# Reading an antibody interface on a YD repeat-containing protein

The starting design is an antibody Fv, with a heavy chain (HC) and a light chain (LC), set against a YD repeat-containing protein, or possibly one domain of it.

Target sequence: MNADWREASVELVDGYEVTGPDGRPTREVARALVAIEGGFAHLNIPGTGVVQTVSAPAIRVITFQPNTGGAPRV

Starting design: VH: EVQLQESGPGLVKPSETLSLTCTVSGFSVSTANVSWVRQPPGKGLEWLGVMYLGGNLSYNSVFKSRLTISKDNSKNQVSLKLSSVTAADTAVYYCARIPTEEDPEWYWGQGTLVTVSS VL: DIVLTQSPDSLAVSLGERATINCRASESVSGVSSFDLHWFQQKPGQPPKLLIYRASNRASGIPDRFSGSGSRTDFTLTISSLQAEDVAVYYCHQELLNIFTFGGGTKVEIK

Predicted starting complex, target first:
Amino acid sequence: MNADWREASVELVDGYEVTGPDGRPTREVARALVAIEGGFAHLNIPGTGVVQTVSAPAIRVITFQPNTGGAPRV
Amino acid sequence: EVQLQESGPGLVKPSETLSLTCTVSGFSVSTANVSWVRQPPGKGLEWLGVMYLGGNLSYNSVFKSRLTISKDNSKNQVSLKLSSVTAADTAVYYCARIPTEEDPEWYWGQGTLVTVSS
Amino acid sequence: DIVLTQSPDSLAVSLGERATINCRASESVSGVSSFDLHWFQQKPGQPPKLLIYRASNRASGIPDRFSGSGSRTDFTLTISSLQAEDVAVYYCHQELLNIFTFGGGTKVEIK
Repeated sequence: MNADWREASVELVDGYEVTGPDGRPTREVARALVAIEGGFAHLNIPGTGVVQTVSAPAIRVITFQPNTGGAPRV
Repeated sequence: EVQLQESGPGLVKPSETLSLTCTVSGFSVSTANVSWVRQPPGKGLEWLGVMYLGGNLSYNSVFKSRLTISKDNSKNQVSLKLSSVTAADTAVYYCARIPTEEDPEWYWGQGTLVTVSS
Repeated sequence: DIVLTQSPDSLAVSLGERATINCRASESVSGVSSFDLHWFQQKPGQPPKLLIYRASNRASGIPDRFSGSGSRTDFTLTISSLQAEDVAVYYCHQELLNIFTFGGGTKVEIK
């Protein structure tokens, strides 16, 4: 399986949270690298030093940045 | 005011351990991330590693086997140890507070020269 | 780890002329991955100074003659009209999946 990390914002369903860049829990992530894999989203939030994985039921929405100038033209 | 200051011995003998301390003020090492970067004289910047506010670490793979970064929240300090040094480890060593979500700026220490010599 | 290759190693540019510095990453993360590439300026005896963050955003206090562009693996720093105070070494830098990398540097001089 090829992990495809893309820039995105993430909002979690109420009652779910991840560690934000300030070290505090948050439901809203303004900017992360996100890879979707098998019903999970892997989040690399700059400043946390970790990859956090959330399951699909915890996710309200992931908003990916438009894919411009990228390598997919192969 | 965000300030960082590197301190440690300026001279280290080959095969010994280089040990430096970054003392910070204007922020807490428990609330921001601190990176170590070095620059050999006349050469480019080399990233060594980062201490994250939560205590996690990331190291440059080239140095990982010789490098230890630690922090002391009560003293507001981040420390660097590089073992088994050679002349190639002679450099100016910097610590820096790296960007946060709200502030894209890097805040650098003044740097400290460490010379590895017999 | 990503390798950042800068070109040229040095360049000499007449005052008021355009300077162009290239940075090539050994791999790409995303098609709009301006997320992760920055440019620094360093003058002798000083720590580096941030010029451009996330490929194209000028840092606070940076004159508009500095601009950045590019995406994925190919990035460019442009100084549209070189001034005497722009004589320095310029580094690209990438922060990606908790790994930090600097390019080898490009020395800019007055011709």

Numbering is sequential along each chain, and residues without an HC or LC label belong to the target. All structures and binding effects here come from computer prediction, not laboratory measurement.

LC Phe35 lies across Glu7, Arg31, Ala32, Leu33 and Pro46. LC Leu97 rests on Trp5, Leu33 and Asn44, while LC Asn98 hydrogen-bonds to Asn44. HC Tyr52 covers the Gly47–Gly49 loop, and HC Asn33 bonds to the Gly47 backbone. HC Leu53 and HC Glu101 meet Asp22 and Pro21, respectively. LC Arg54 sits near the like-charged Arg31.

## Step 1: HC Y52S, HC E101M, LC G31Q

These swaps bring a large predicted loss, and the starting design remains the working design. The variant cannot be placed reliably, so its contacts are unknown. Serine is probably too small to cover Gly47–Gly49 as HC Tyr52 does, though the other swaps may contribute.

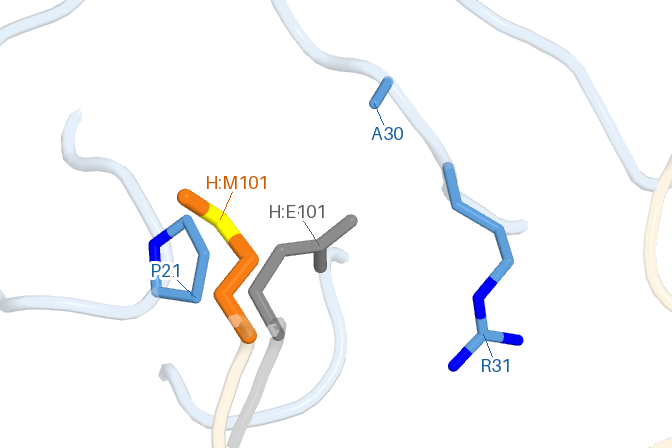
HC E101M overlaid on the earlier pose near Pro21, Ala30 and Arg31, with the old side chain gray, the new one orange and target residues blue. Only one of the repeated predictions is pictured each time, with dashes for its possible hydrogen bonds; the text counts only contacts that most of the models share.

## Step 2: HC E101W, LC E95Y, LC N98H

Computed binding goes down sharply. No dependable pose emerges. Three rings replace polar side chains that lay by Pro21, Pro46 and Asn44, so crowding is plausible, as is loss of the bond from LC Asn98.

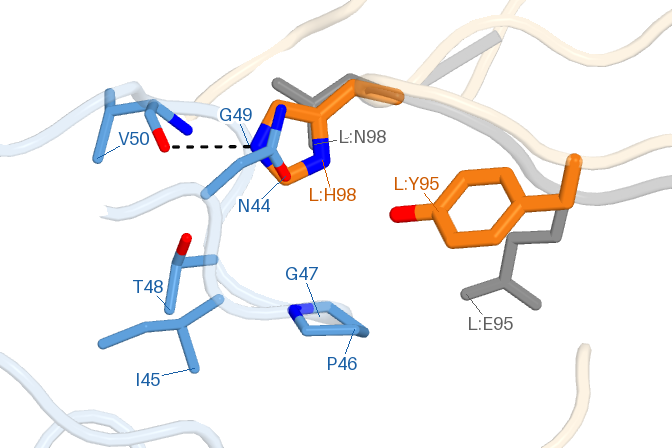
LC N98H and LC E95Y beside the Asn44–Val50 stretch.

## Step 3: LC S30H, LC G31K, LC F35E

The variant underperforms badly in silico. Its placement is uncertain, but glutamate seems a poor substitute for LC Phe35: it would bring charge against the nonpolar Ala32, Leu33 and Pro46, and near the acidic Glu7.

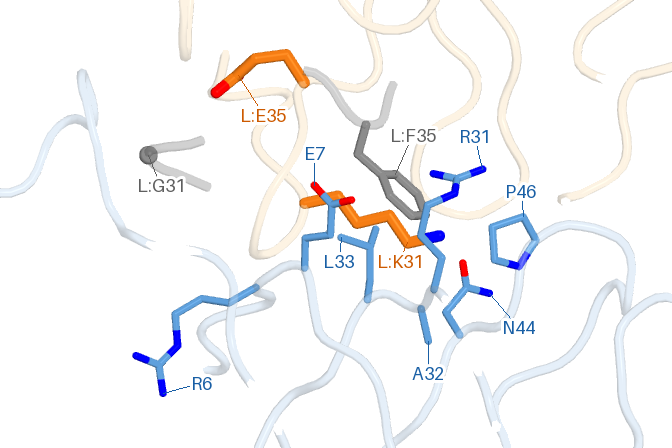
LC F35E and LC G31K overlaid on the earlier pose near Glu7, Arg31, Leu33 and Pro46.

## Step 4: HC L53I, LC N98Q

Predicted affinity falls. HC Ile53 still lies against Asp22, and the longer LC Gln98 keeps both the Asn44 hydrogen bond and the Gly49 contact. The contacts do not explain the loss; even conservative swaps can carry a cost.

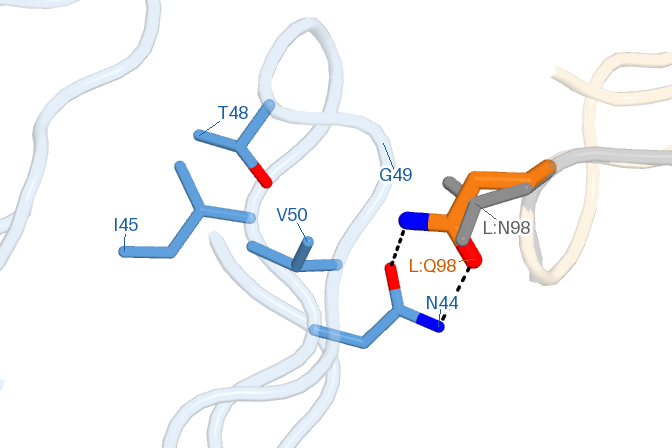
LC N98Q near Asn44, Thr48 and Gly49.

## Step 5: HC E101R, LC F35I, LC L96W

The result is a large predicted loss. With no trustworthy pose, the cause is open. HC Arg101 could bring positive charge toward Arg31, LC Ile35 lacks the broad ring, and LC Trp96 adds bulk near Leu33.

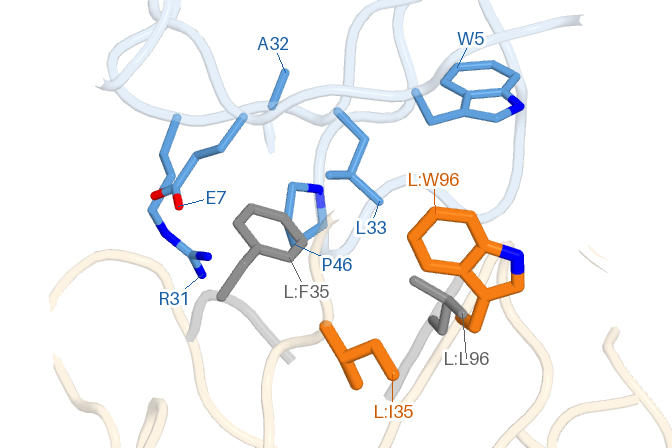
LC F35I and LC L96W overlaid on the earlier pose near Trp5, Arg31 and Leu33.

## Step 6: LC V32A, LC N98Y

This pair is predicted to bind far more weakly. The binding geometry is unresolved. LC Val32 has no lasting target contact, so suspicion falls on tyrosine, which may not fit where LC Asn98 sits between Asn44 and Gly49.

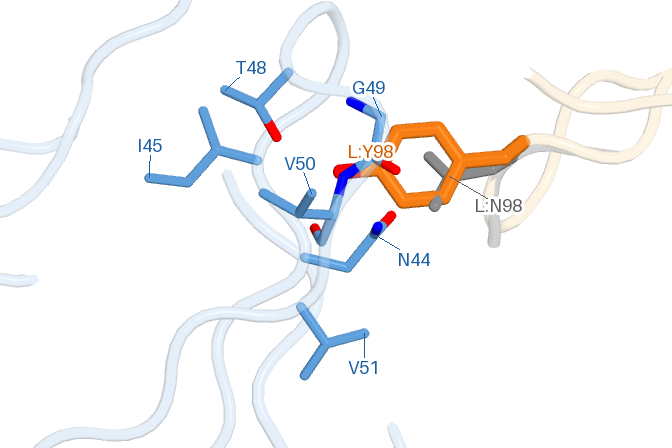
LC N98Y overlaid on the earlier pose near Asn44, Gly49 and Val50.

## Step 7: HC E102Y, LC G31N, LC D36E

Predicted affinity rises, and this variant becomes the working design. LC Glu36, one methylene longer than aspartate, forms a salt bridge to Arg31 where there was no stable contact. That may offset the repulsion from LC Arg54. LC Asn31 now brushes Asp4, Trp5 and Asn67, and LC Val32 settles onto Leu33, while HC Tyr102 has no consistent partner. The bridge is an attractive explanation, but the swaps are not tested separately.

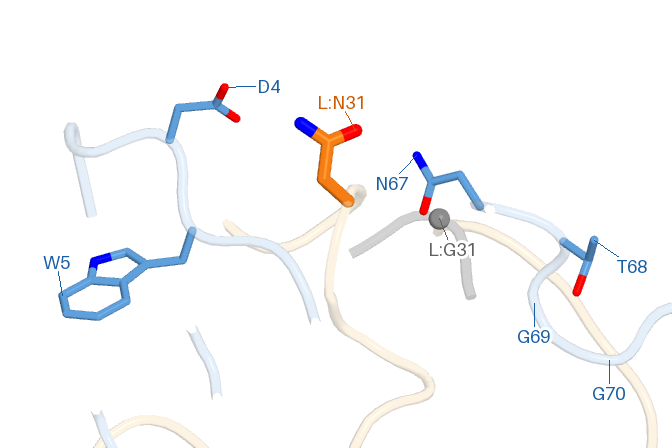
LC G31N near Asp4, Trp5 and Asn67.

## Step 8: HC N33E, LC L96A

Computed binding drops steeply. HC Glu33 only grazes Pro21 and Gly47, giving up the backbone hydrogen bond; unlike an amide, a carboxylate cannot donate one. LC Ala96 loses leucine's contact with Leu33, and a bond from HC Asn56 to the Gly49 backbone also disappears. Either swap could be responsible.

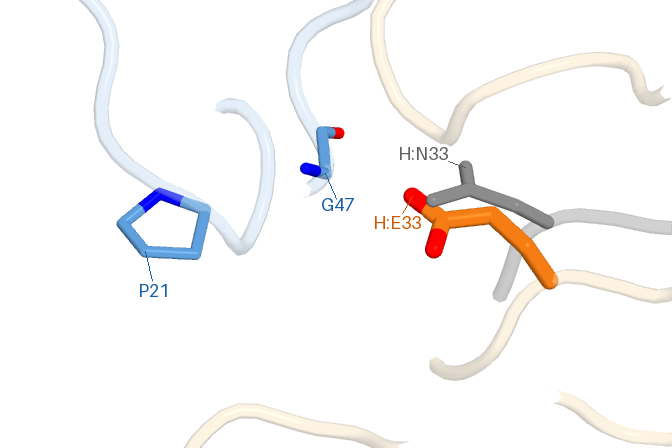
HC N33E beside Pro21 and Gly47.

## Step 9: LC S28T, LC F35L, LC L96F

Predicted affinity is about unchanged, and the working design stays. The pose shifts: LC Leu35 gives up all the phenylalanine's contacts, while LC Phe96 reaches Trp5 as well as Leu33. LC Ser34 meets Glu7, LC Val32 lets go of Trp5 and Leu33, and LC position 28 stays clear of the target. The new ring may compensate for the lost one.

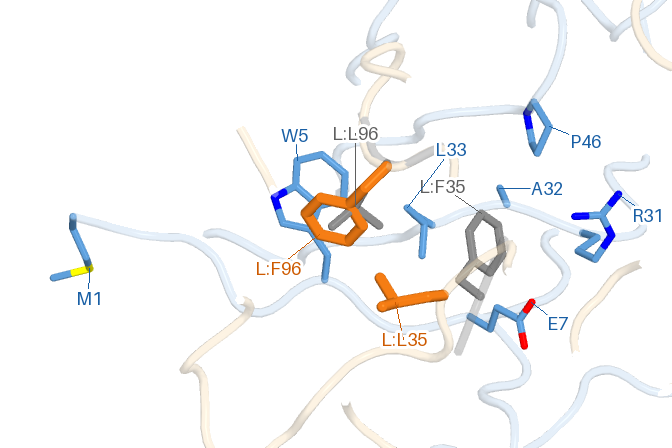
LC F35L and LC L96F with Trp5, Glu7, Arg31, Leu33 and Pro46.

## Step 10: HC G55N, HC P99L

The pair outperforms the working design in silico and is carried forward. Neither position holds a target contact before or after. Nearby, however, HC Asn56 gains packing against Gly49, and HC Glu101 forms a salt bridge to Arg31. Glycine and proline strongly influence backbone shape, so replacing them may reposition their neighbours.

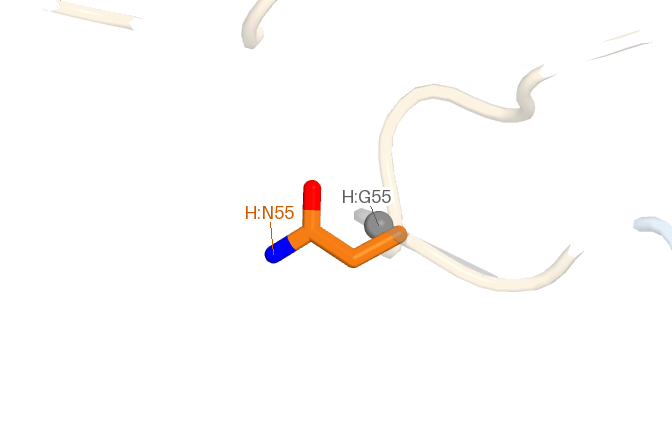
HC G55N, with no target residue close enough to draw.

## Step 11: HC N33S, HC L53I, LC L97N

Here predicted affinity falls a long way. The shorter HC Ser33 loses the Gly47 hydrogen bond. Polar LC Asn97 leaves Leu33 and merely skims Trp5 and Asn44. The HC Asn56–Gly49 and LC Asn98–Asn44 bonds go too. HC Ile53 adds contacts with Gly23 and Gly47, apparently too little to compensate.

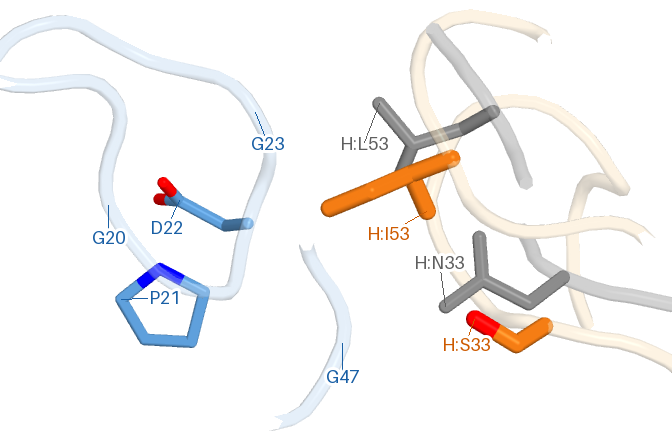
HC L53I and HC N33S near Pro21, Asp22, Gly23 and Gly47.

## Step 12: HC Y102D, LC F35D

The variant underperforms by a wide margin in silico. No credible pose is found. In the working design, HC Tyr102 now rests on Asp22, and LC Phe35 lies against Glu7. Each swap would therefore remove a ring and put an acid beside another acid.

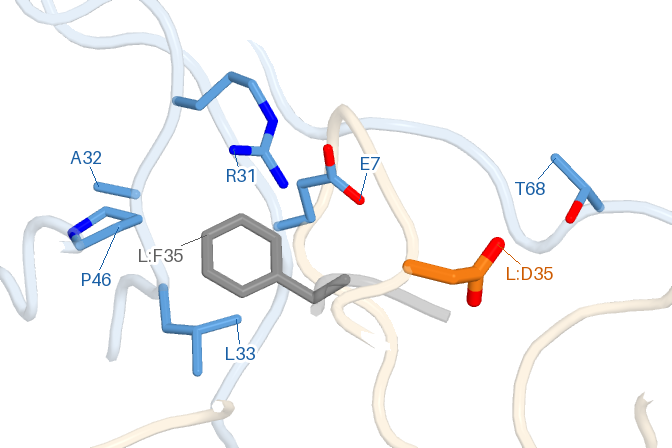
LC F35D overlaid on the earlier pose near Glu7, Arg31, Leu33 and Pro46.

## Step 13: HC L53F, HC Y102F, LC F35N

A large predicted loss follows. LC Asn35 trades broad packing and a backbone bond to Arg31 for a hydrogen bond to Glu7, probably a poor exchange. HC Phe53 moves from Asp22 to Gly23 and Thr48, while HC Phe102 keeps Asp22 and adds Pro21. The LC Asn98–Asn44 bond is also lost.

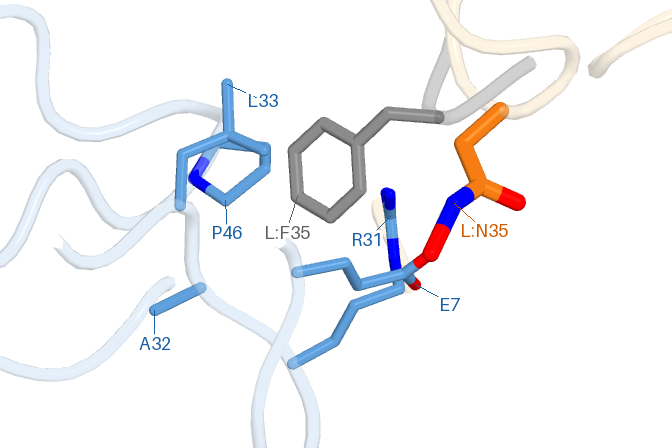
LC F35N with Glu7, Arg31, Ala32, Leu33 and Pro46.

## Step 14: HC N56R, HC E101V, HC Y102H

Computed binding goes down markedly. The pose shifts, and HC Arg56 lies against Val50 without asparagine's bonds to the Thr48 and Gly49 backbone. HC Val101 keeps Pro21 but cannot form the Arg31 salt bridge, and HC His102 leaves Asp22. These losses plausibly add up.

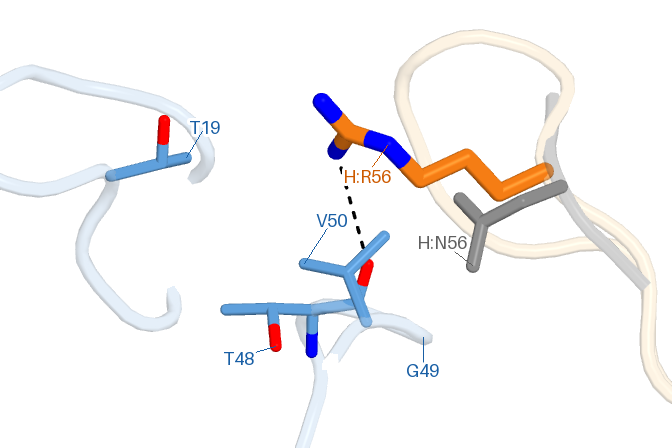
HC N56R near Thr48, Gly49 and Val50.

## Step 15: LC N31S, LC L97V

This variant is predicted to bind more weakly. Both side chains get shorter. LC Ser31 loses the hydrogen bond that asparagine now makes to Asn67, and LC Val97 keeps Trp5 but drops Leu33 and Asn44. Staying polar or nonpolar seems insufficient without the reach.

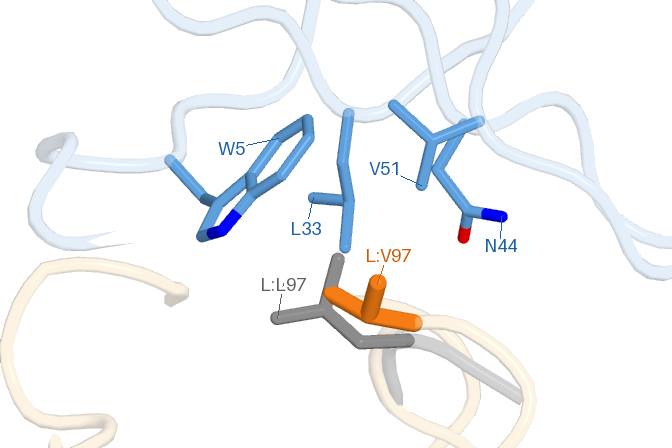
LC L97V with Trp5, Leu33 and Asn44.

## Step 16: HC E101Q, LC N31S

Predicted affinity falls. HC Gln101 preserves glutamate's shape and its Pro21 contact, but without the charge there is no Arg31 salt bridge. LC Ser31 again misses Asn67, and LC Phe35 loses its backbone bond to Arg31. Neither swap's share can be isolated.

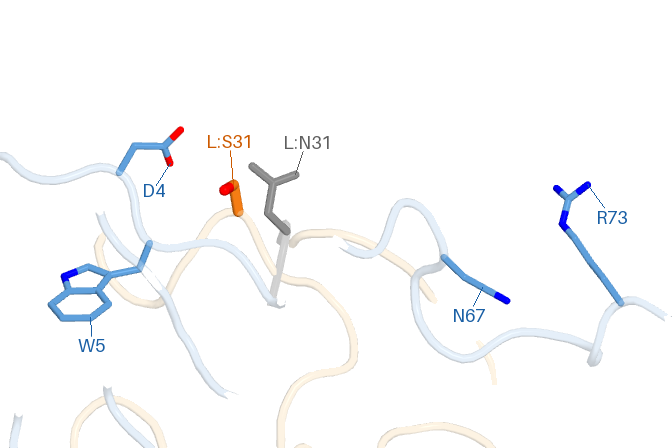
LC N31S near Asp4, Trp5, Asn67 and Arg73.

## Step 17: HC L53V, LC F35W

These swaps give a large predicted loss. HC Val53 retains only glancing contact with Asp22 and Gly23. LC Trp35 covers the same residues as phenylalanine but lacks the backbone bond to Arg31. The bigger ring may displace its loop, although the contacts only partly explain so large a drop.

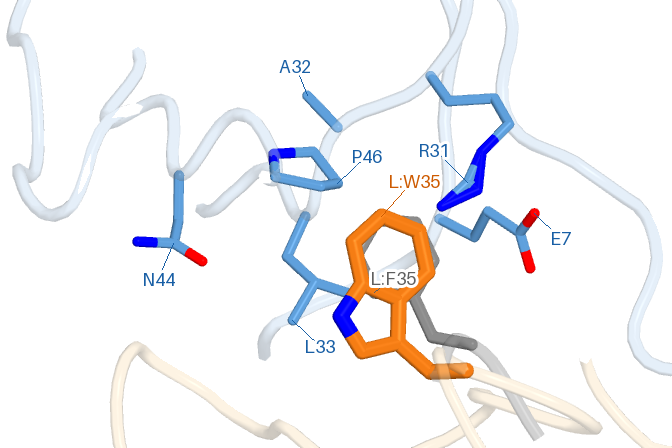
LC F35W with Glu7, Arg31, Ala32, Leu33 and Pro46.

## What this target wants from a binder

The best design is that of step 10, carrying HC G55N, P99L and E102Y with LC G31N and D36E. It is predicted to bind far more tightly than the start, in a confidently modelled pose.

Final design: VH: EVQLQESGPGLVKPSETLSLTCTVSGFSVSTANVSWVRQPPGKGLEWLGVMYLGNNLSYNSVFKSRLTISKDNSKNQVSLKLSSVTAADTAVYYCARILTEYDPEWYWGQGTLVTVSS VL: DIVLTQSPDSLAVSLGERATINCRASESVSNVSSFELHWFQQKPGQPPKLLIYRASNRASGIPDRFSGSGSRTDFTLTISSLQAEDVAVYYCHQELLNIFTFGGGTKVEIK

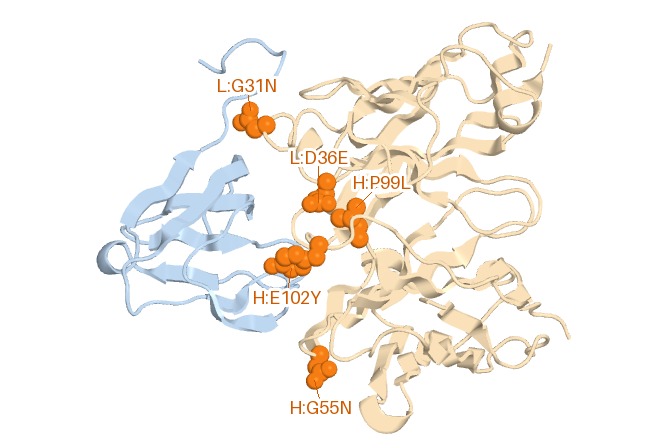
The whole final complex, with the target pale blue, the binder pale orange and side chains that differ from the start as orange spheres.

The predictions favor nonpolar cover around Trp5, Leu33 and Pro46, supplied by LC Phe35, Leu96, Leu97 and Val32. Leucine at LC 35 breaks even only in a variant that also carries phenylalanine at LC 96. Around Arg31, they favor long acidic side chains, LC Glu36 and HC Glu101.

Along Asn44–Gly49, they favor compact amides at HC Asn33, HC Asn56 and LC Asn98, with HC Tyr52 lying over the loop. HC Leu53 and HC Tyr102 cover Asp22, and LC Asn31 reaches Asn67. HC Asn55 and HC Leu99 appear to help indirectly, one or both.

Since every step combines swaps, single-position rules remain inferences. With that caution, the predictions favor avoiding polar or charged residues at LC 35, acid beside Asp22, larger side chains at LC 98, shorter ones at LC 96 and 97, and any swap that gives up a salt bridge to Arg31.